# Designing a minibinder for the UPF0213 protein F3I50_16835

The target is the UPF0213 protein F3I50_16835 from Gammaproteobacteria, or possibly one domain of it.

Target sequence: MSQQWQLYIVRTAKGSLYTGITTDVMRRFDQHQTGRGARALRGKGPLALVFHCDAGDRASASRLEYQVKQLTRQQKLQLVAGQPVSLESWLGITAGD

Starting minibinder, 70 residues: SEDARQRLKNILFPLSFHYRKSPEFQRIYRAFEEGSASLEEIMRALVEFLERNGSAFELILEALKNMLAQ

The site on the target includes strand residues R11, T12 and A48 to H52, with loop residues A13, P46 and L47 beside them. Helices contribute V25, M26 and F29 in one patch and L77, V80, A81 and G82 in another, followed by Q83 and V85 in a loop. The binder meets this surface with helix 1, helix 4 and the loop leading into helix 4.

Every structure and binding effect described here is a computational prediction, not a measurement. Each mutant is made from, and compared with, the best design so far, called the reference.

## 1. A56M

Replacing the binder's loop residue A56 with methionine has a large positive predicted effect. Alanine only grazes target R11, A48 and V50. Methionine lies against R11, P46, L47 and A48, and its backbone forms a hydrogen bond with R11. The longer side chain probably fills open space and settles the loop where that bond can form. This mutant becomes the reference.

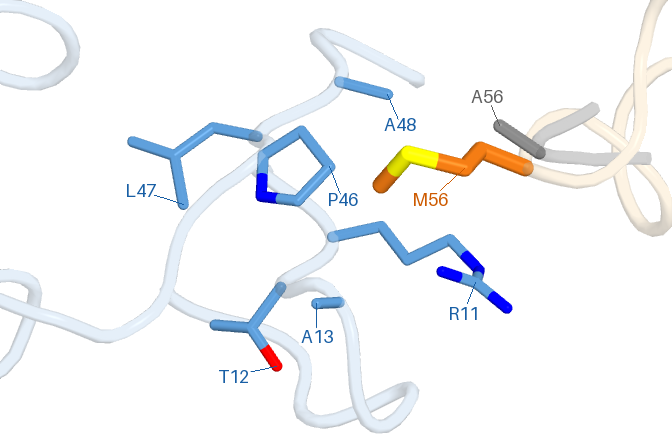
A56M, with the old side chain in gray, the new one in orange, and target R11, T12, A13, P46, L47 and A48 in blue. The close-ups each come from a single predicted structure, whose polar contacts are dashed; the text goes by what most predictions agree on, which may be fewer bonds.

## 2. E58W

With E58W in helix 4, the binder ranks far worse. Glutamate rests against target R11 and forms a salt bridge with it, whereas tryptophan contacts target L77. Binder L59 gains contact with target V50, but binder M56 loses its packing and backbone hydrogen bond with R11. A bulky, uncharged ring seems to upset the arrangement around the arginine, and the new hydrophobic contacts do not compensate. E58 stays.

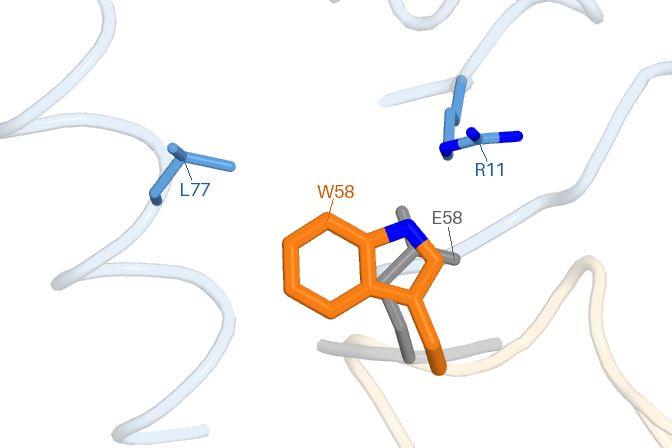
E58W beside target R11 and L77.

## 3. D3A

The replacement D3A, near the start of helix 1, leaves the ranking about the same. Aspartate and alanine both make only marginal contact with target V85, which suggests a peripheral position. Binder R7 loses its contact with V85 and its hydrogen bond to the target's G82 backbone at no evident cost. The reference is unchanged.

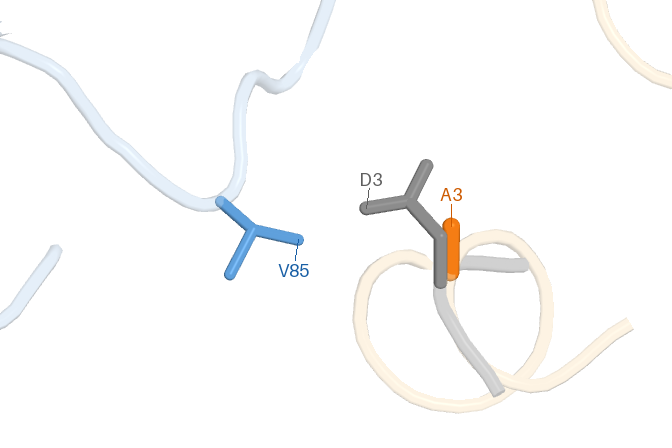
D3A near target V85.

## 4. I11T

The helix 1 mutant I11T is expected to be a weaker binder. Isoleucine sits against target Q83, which the smaller, more polar threonine hardly reaches. Binder P14 also loses contact with target H52, although binder F13 picks up target V25 and L49. Even a polar residue such as glutamine offers methylene groups for packing, and isoleucine may cover them better. I11 is retained.

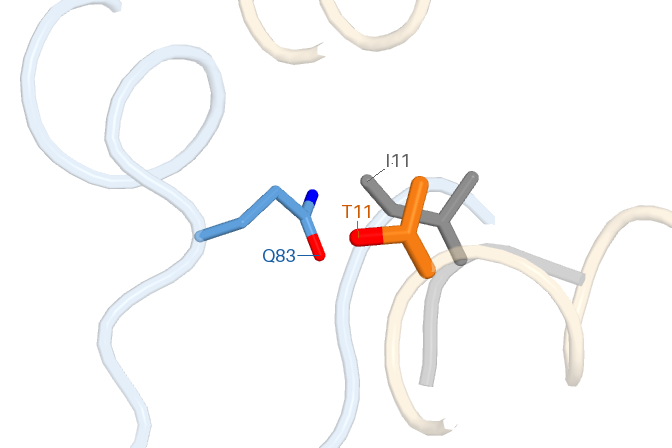
I11T next to target Q83.

## 5. F57I

In the binder's loop, F57I underperforms in silico by a wide margin. Phenylalanine covers target A48, while isoleucine finds no lasting contact with the target. The neighboring M56 loses its packing and backbone hydrogen bond with target R11, and binder R7 loses its bond to the target's Q83 backbone. The ring plausibly both reaches the strand and holds the loop in place. The reference keeps F57.

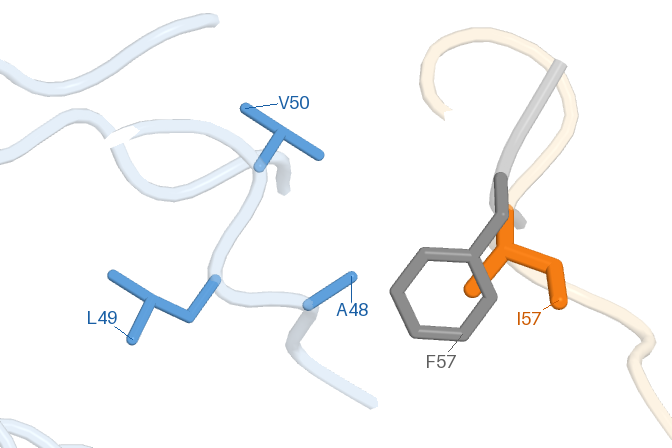
F57I with target A48, L49 and V50.

## 6. A63H

Introducing A63H into helix 4 makes the design far less likely to bind, by the model. Alanine fits against target A81 and Q83. Histidine keeps these contacts, adds G82, and forms hydrogen bonds to the backbone of A81 and G82, while binder L59 also gains A81.

In exchange, binder E62 comes away from A81, binder E58 stops packing against target R11, and binder R7 loses its bond to the Q83 backbone. One reading is that the helix approaches too closely here to accept a ring without disturbing its neighbors. Added local contacts need not improve a design, and A63 stays.

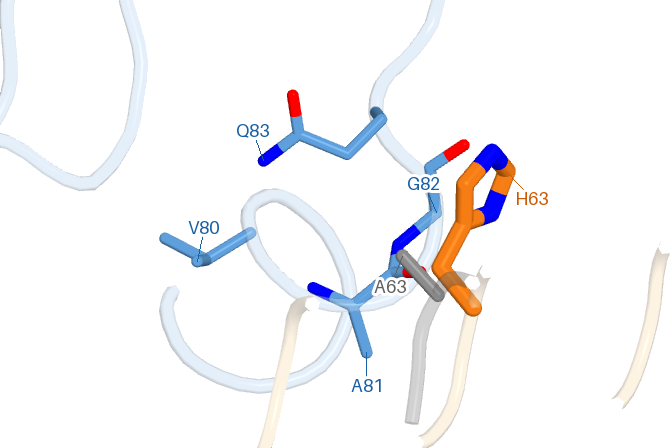
A63H alongside target V80, A81, G82 and Q83.

## 7. L59E

The predicted effect of L59E, also in helix 4, is strongly negative. Leucine meets the hydrophobic target residues L77 and V80. Glutamate still touches them and adds a salt bridge to target R11, but binder M56 and E58 no longer pack against that arginine, and the M56 backbone bond to it disappears. The likely costs are a charge partly withdrawn from water and competition for R11. The replacement is dropped.

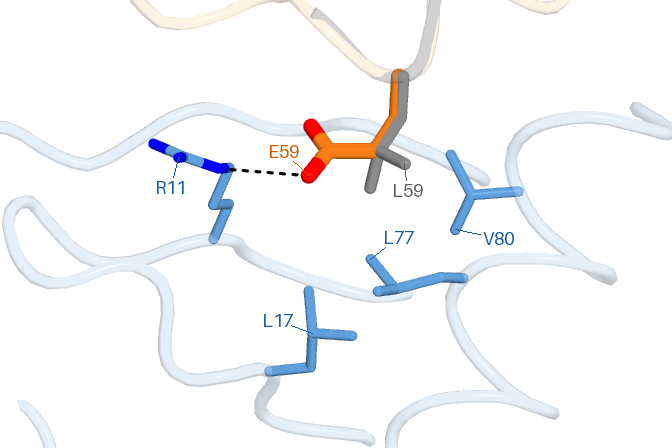
L59E among target R11, L17, L77 and V80.

## 8. M56Y

The loop mutant M56Y ranks worse than the reference. Tyrosine preserves methionine's packing with target R11 and P46, but gives up L47, A48 and the backbone hydrogen bond to R11. A broad, rigid ring may keep the loop from sitting as it does with a flexible aliphatic chain. M56 is carried forward.

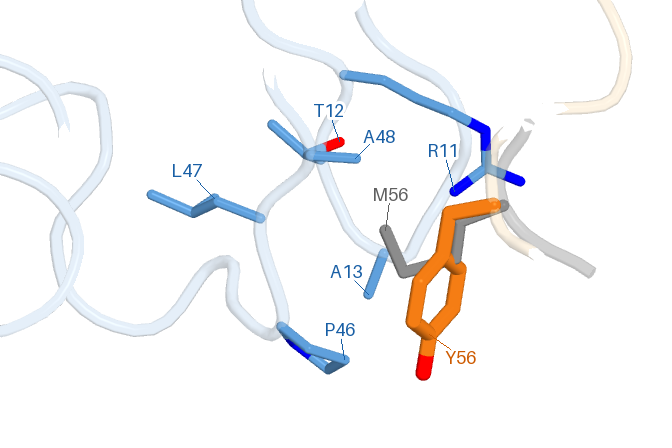
M56Y with target R11 to A13 and P46 to A48.

## 9. P14Q

Changing helix 1 by P14Q gives a design expected to be a stronger binder. Proline touches target L49 and H52. Glutamine keeps these, adds F51, and forms hydrogen bonds to the backbone of V50 and H52 and to the side chains of H52 and Q83. Nearby, binder N10 trades its backbone hydrogen bond with H52 for packing.

An amide can both donate and accept hydrogen bonds, which appears to suit the polar groups along this strand. Removing a proline may also relax the helix. The reference now carries P14Q/A56M.

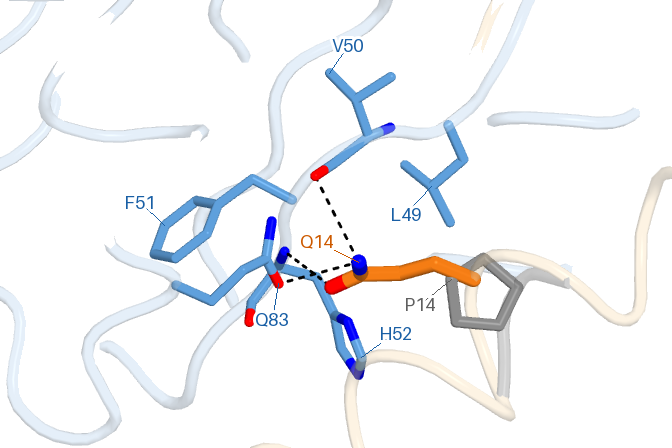
P14Q beside target L49, V50, F51, H52 and Q83.

## 10. I60V

Shortening a helix 4 side chain with I60V has an essentially neutral predicted effect. Valine contacts target V50 as isoleucine does, so the extra carbon looks dispensable. Binder Q14 loses its hydrogen bonds to the target backbone at V50 and H52, a warning against crediting those particular bonds with glutamine's advantage. The reference keeps I60.

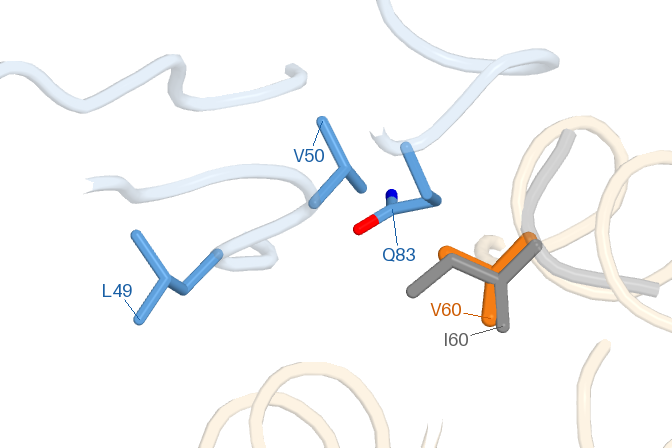
I60V near target L49, V50 and Q83.

## 11. F57V

With F57V in the loop, the design is less likely to bind, by the model. In the current reference, phenylalanine lies across target A48 and V50, whereas valine only brushes A48. Binder M56 gains target A13 but loses its backbone bond to target R11, and binder A63 loses target Q83. As with isoleucine, a shorter, beta-branched side chain seems unable to support the loop as the ring does. F57 remains.

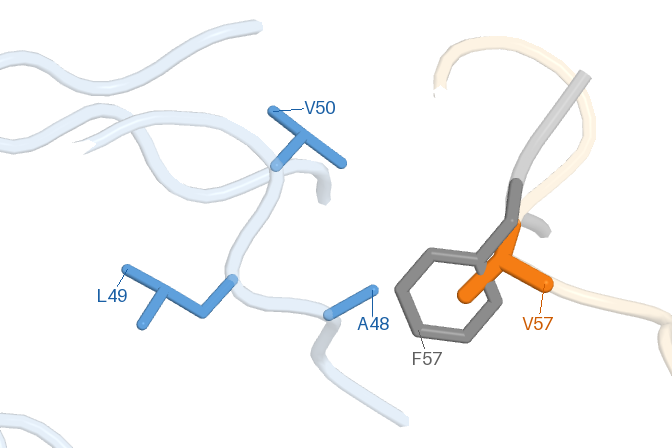
F57V with target A48, L49 and V50.

## 12. Q14N

The helix 1 replacement Q14N underperforms in silico. Asparagine retains packing with target L49 and a hydrogen bond to H52. It loses the packing with F51 and H52, the bonds to the strand backbone and the bond to Q83. Since it carries the same amide on a chain one methylene shorter, reach is the probable limitation. Q14 stays.

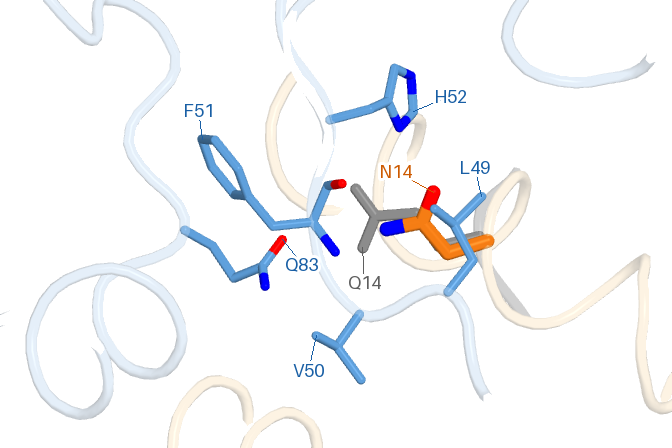
Q14N alongside target L49 to H52 and Q83.

## 13. N66R

Toward the end of helix 4, N66R ranks about level with the reference. Asparagine has no consistent partner on the target, while arginine reaches target Q78 with a hydrogen bond. At the rim of an interface, such a bond may gain little because water competes for it and a long side chain must give up mobility. The replacement is not adopted.

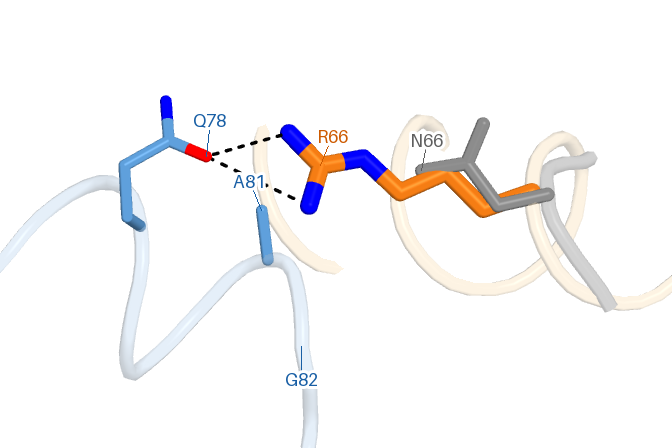
N66R near target Q78, A81 and G82.

## 14. R7V

Predicted binding is little changed by R7V in helix 1. Arginine bonds to the target backbone at G82 and Q83 and leans on V85, while valine only skims Q83 and V85. Elsewhere, binder F13 gains target L49, and binder H18 forms a hydrogen bond to the target's L47 backbone. Either the arginine contributes little or these gains offset its loss. The reference retains R7.

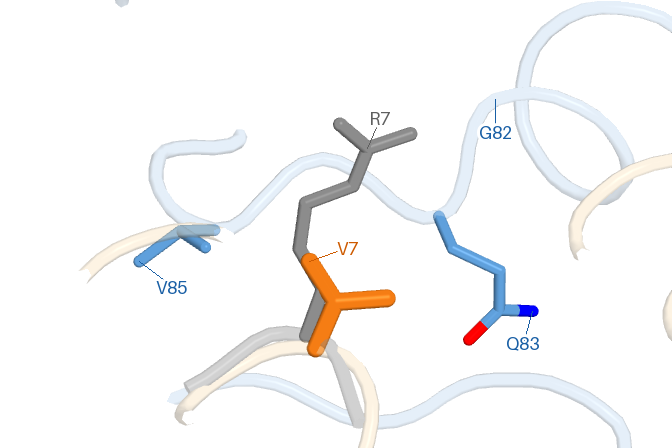
R7V beside target G82, Q83 and V85.

## 15. F17V

Farther along helix 1, F17V performs about as well as the reference in silico. Phenylalanine contacts target M26, F29 and L49, and valine holds on to M26 and F29. A small hydrophobic side chain apparently suffices for this patch, in contrast to the same replacement at binder position 57. With no clear gain, F17 stays.

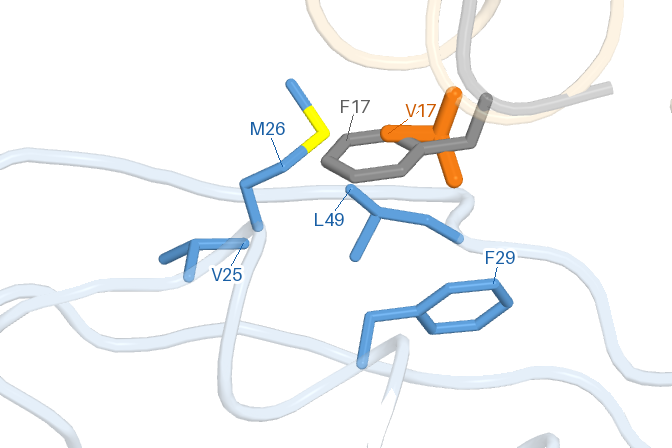
F17V with target V25, M26, F29 and L49.

## 16. M56L

The loop mutant M56L ranks about the same as the reference. Of methionine's packing partners, leucine keeps only target P46, yet it preserves the backbone hydrogen bond to target R11. Binder F57 loses target V50, while binder F13 gains target L49 and binder H18 bonds to the target's L47 backbone.

Methionine and leucine support the R11 bond, and alanine and tyrosine do not. This suggests that loop placement matters more than the extent of packing, although the gains in helix 1 may help here too. M56 is kept.

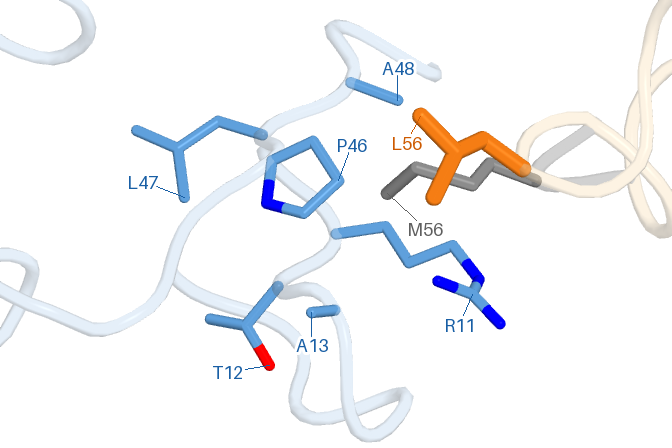
M56L among target R11 to A13 and P46 to A48.

## 17. Q14M

The predicted effect of Q14M in helix 1 is negative. Methionine stretches along target L49, V50, F51 and H52 but makes none of glutamine's hydrogen bonds. Because the side chains are similar in length, the comparison points to a role for the polar amide beyond filling space. The reference is unchanged.

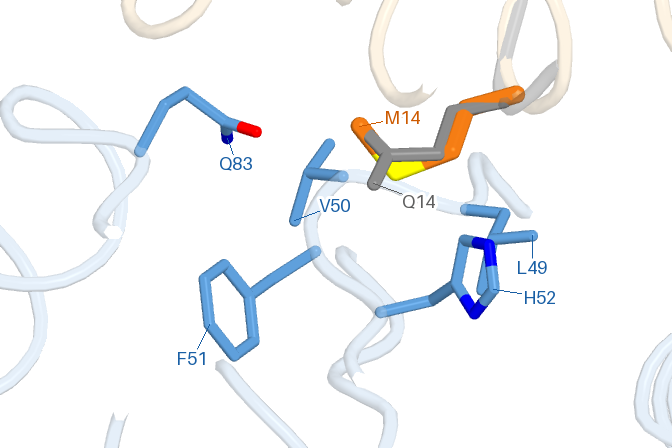
Q14M next to target L49 to H52 and Q83.

## 18. Q14I

At the same position, Q14I is expected to give a weaker binder. Isoleucine also covers target L49 to H52 without glutamine's hydrogen bonds. Binder F17 gains target V25 and binder I60 gains target Q83, while binder N10 loses H52. Again, hydrophobic packing seems a poor substitute for an amide that reaches its partners, and Q14 is retained.

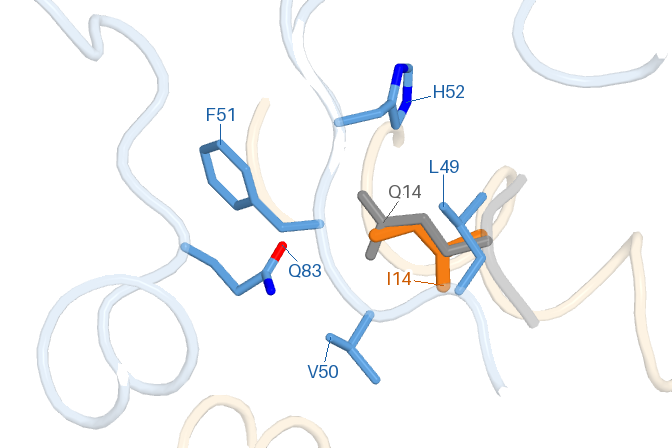
Q14I with target L49 to H52 and Q83.

## The final design and what the target wants

The best design overall is P14Q/A56M. It ranks far better than the starting minibinder, and its interface is predicted with confidence.

Final sequence: SEDARQRLKNILFQLSFHYRKSPEFQRIYRAFEEGSASLEEIMRALVEFLERNGSMFELILEALKNMLAQ

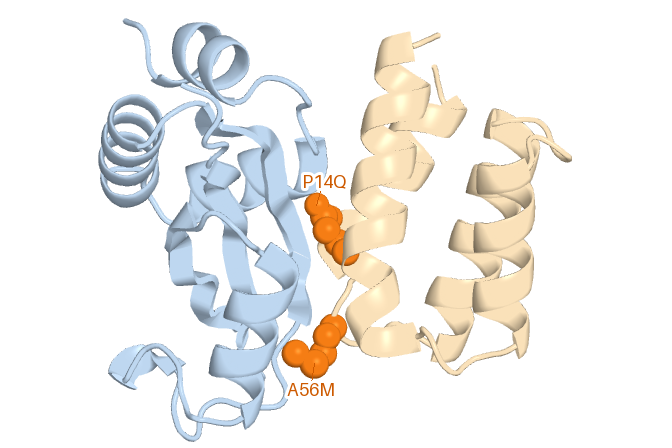
The whole final complex, with the target in pale blue, the binder in pale orange, and the changed side chains Q14 and M56 as orange spheres.

The predictions favor a binder anchored on the target's strands. Binder position 56 does best with a sizeable aliphatic side chain, methionine or leucine, that lets its backbone bond to target R11. Position 57 favors phenylalanine over target A48 and V50. Position 14 favors glutamine, whose amide reaches target H52 and Q83, over shorter or nonpolar alternatives.

Around these anchors, the predictions prefer hydrophobic I11 against target Q83, hydrophobic L59 against target L77 and V80, and small A63 against target A81, though each is compared with only one alternative. Binder E58 is also preferred to tryptophan, but its salt bridge to target R11 is not among the final contacts, so the reason remains uncertain. Binder positions 3, 7, 17, 60 and 66 tolerate the replacements tried without clear gain.

The predictions argue against bulky rings at binder positions 56, 58 and 63, smaller branched residues at 57, threonine at 11 and a negative charge at 59. Above all, they favor preserving the loop's backbone hydrogen bond to target R11, since every mutant that loses it ranks worse, whatever new contacts it makes.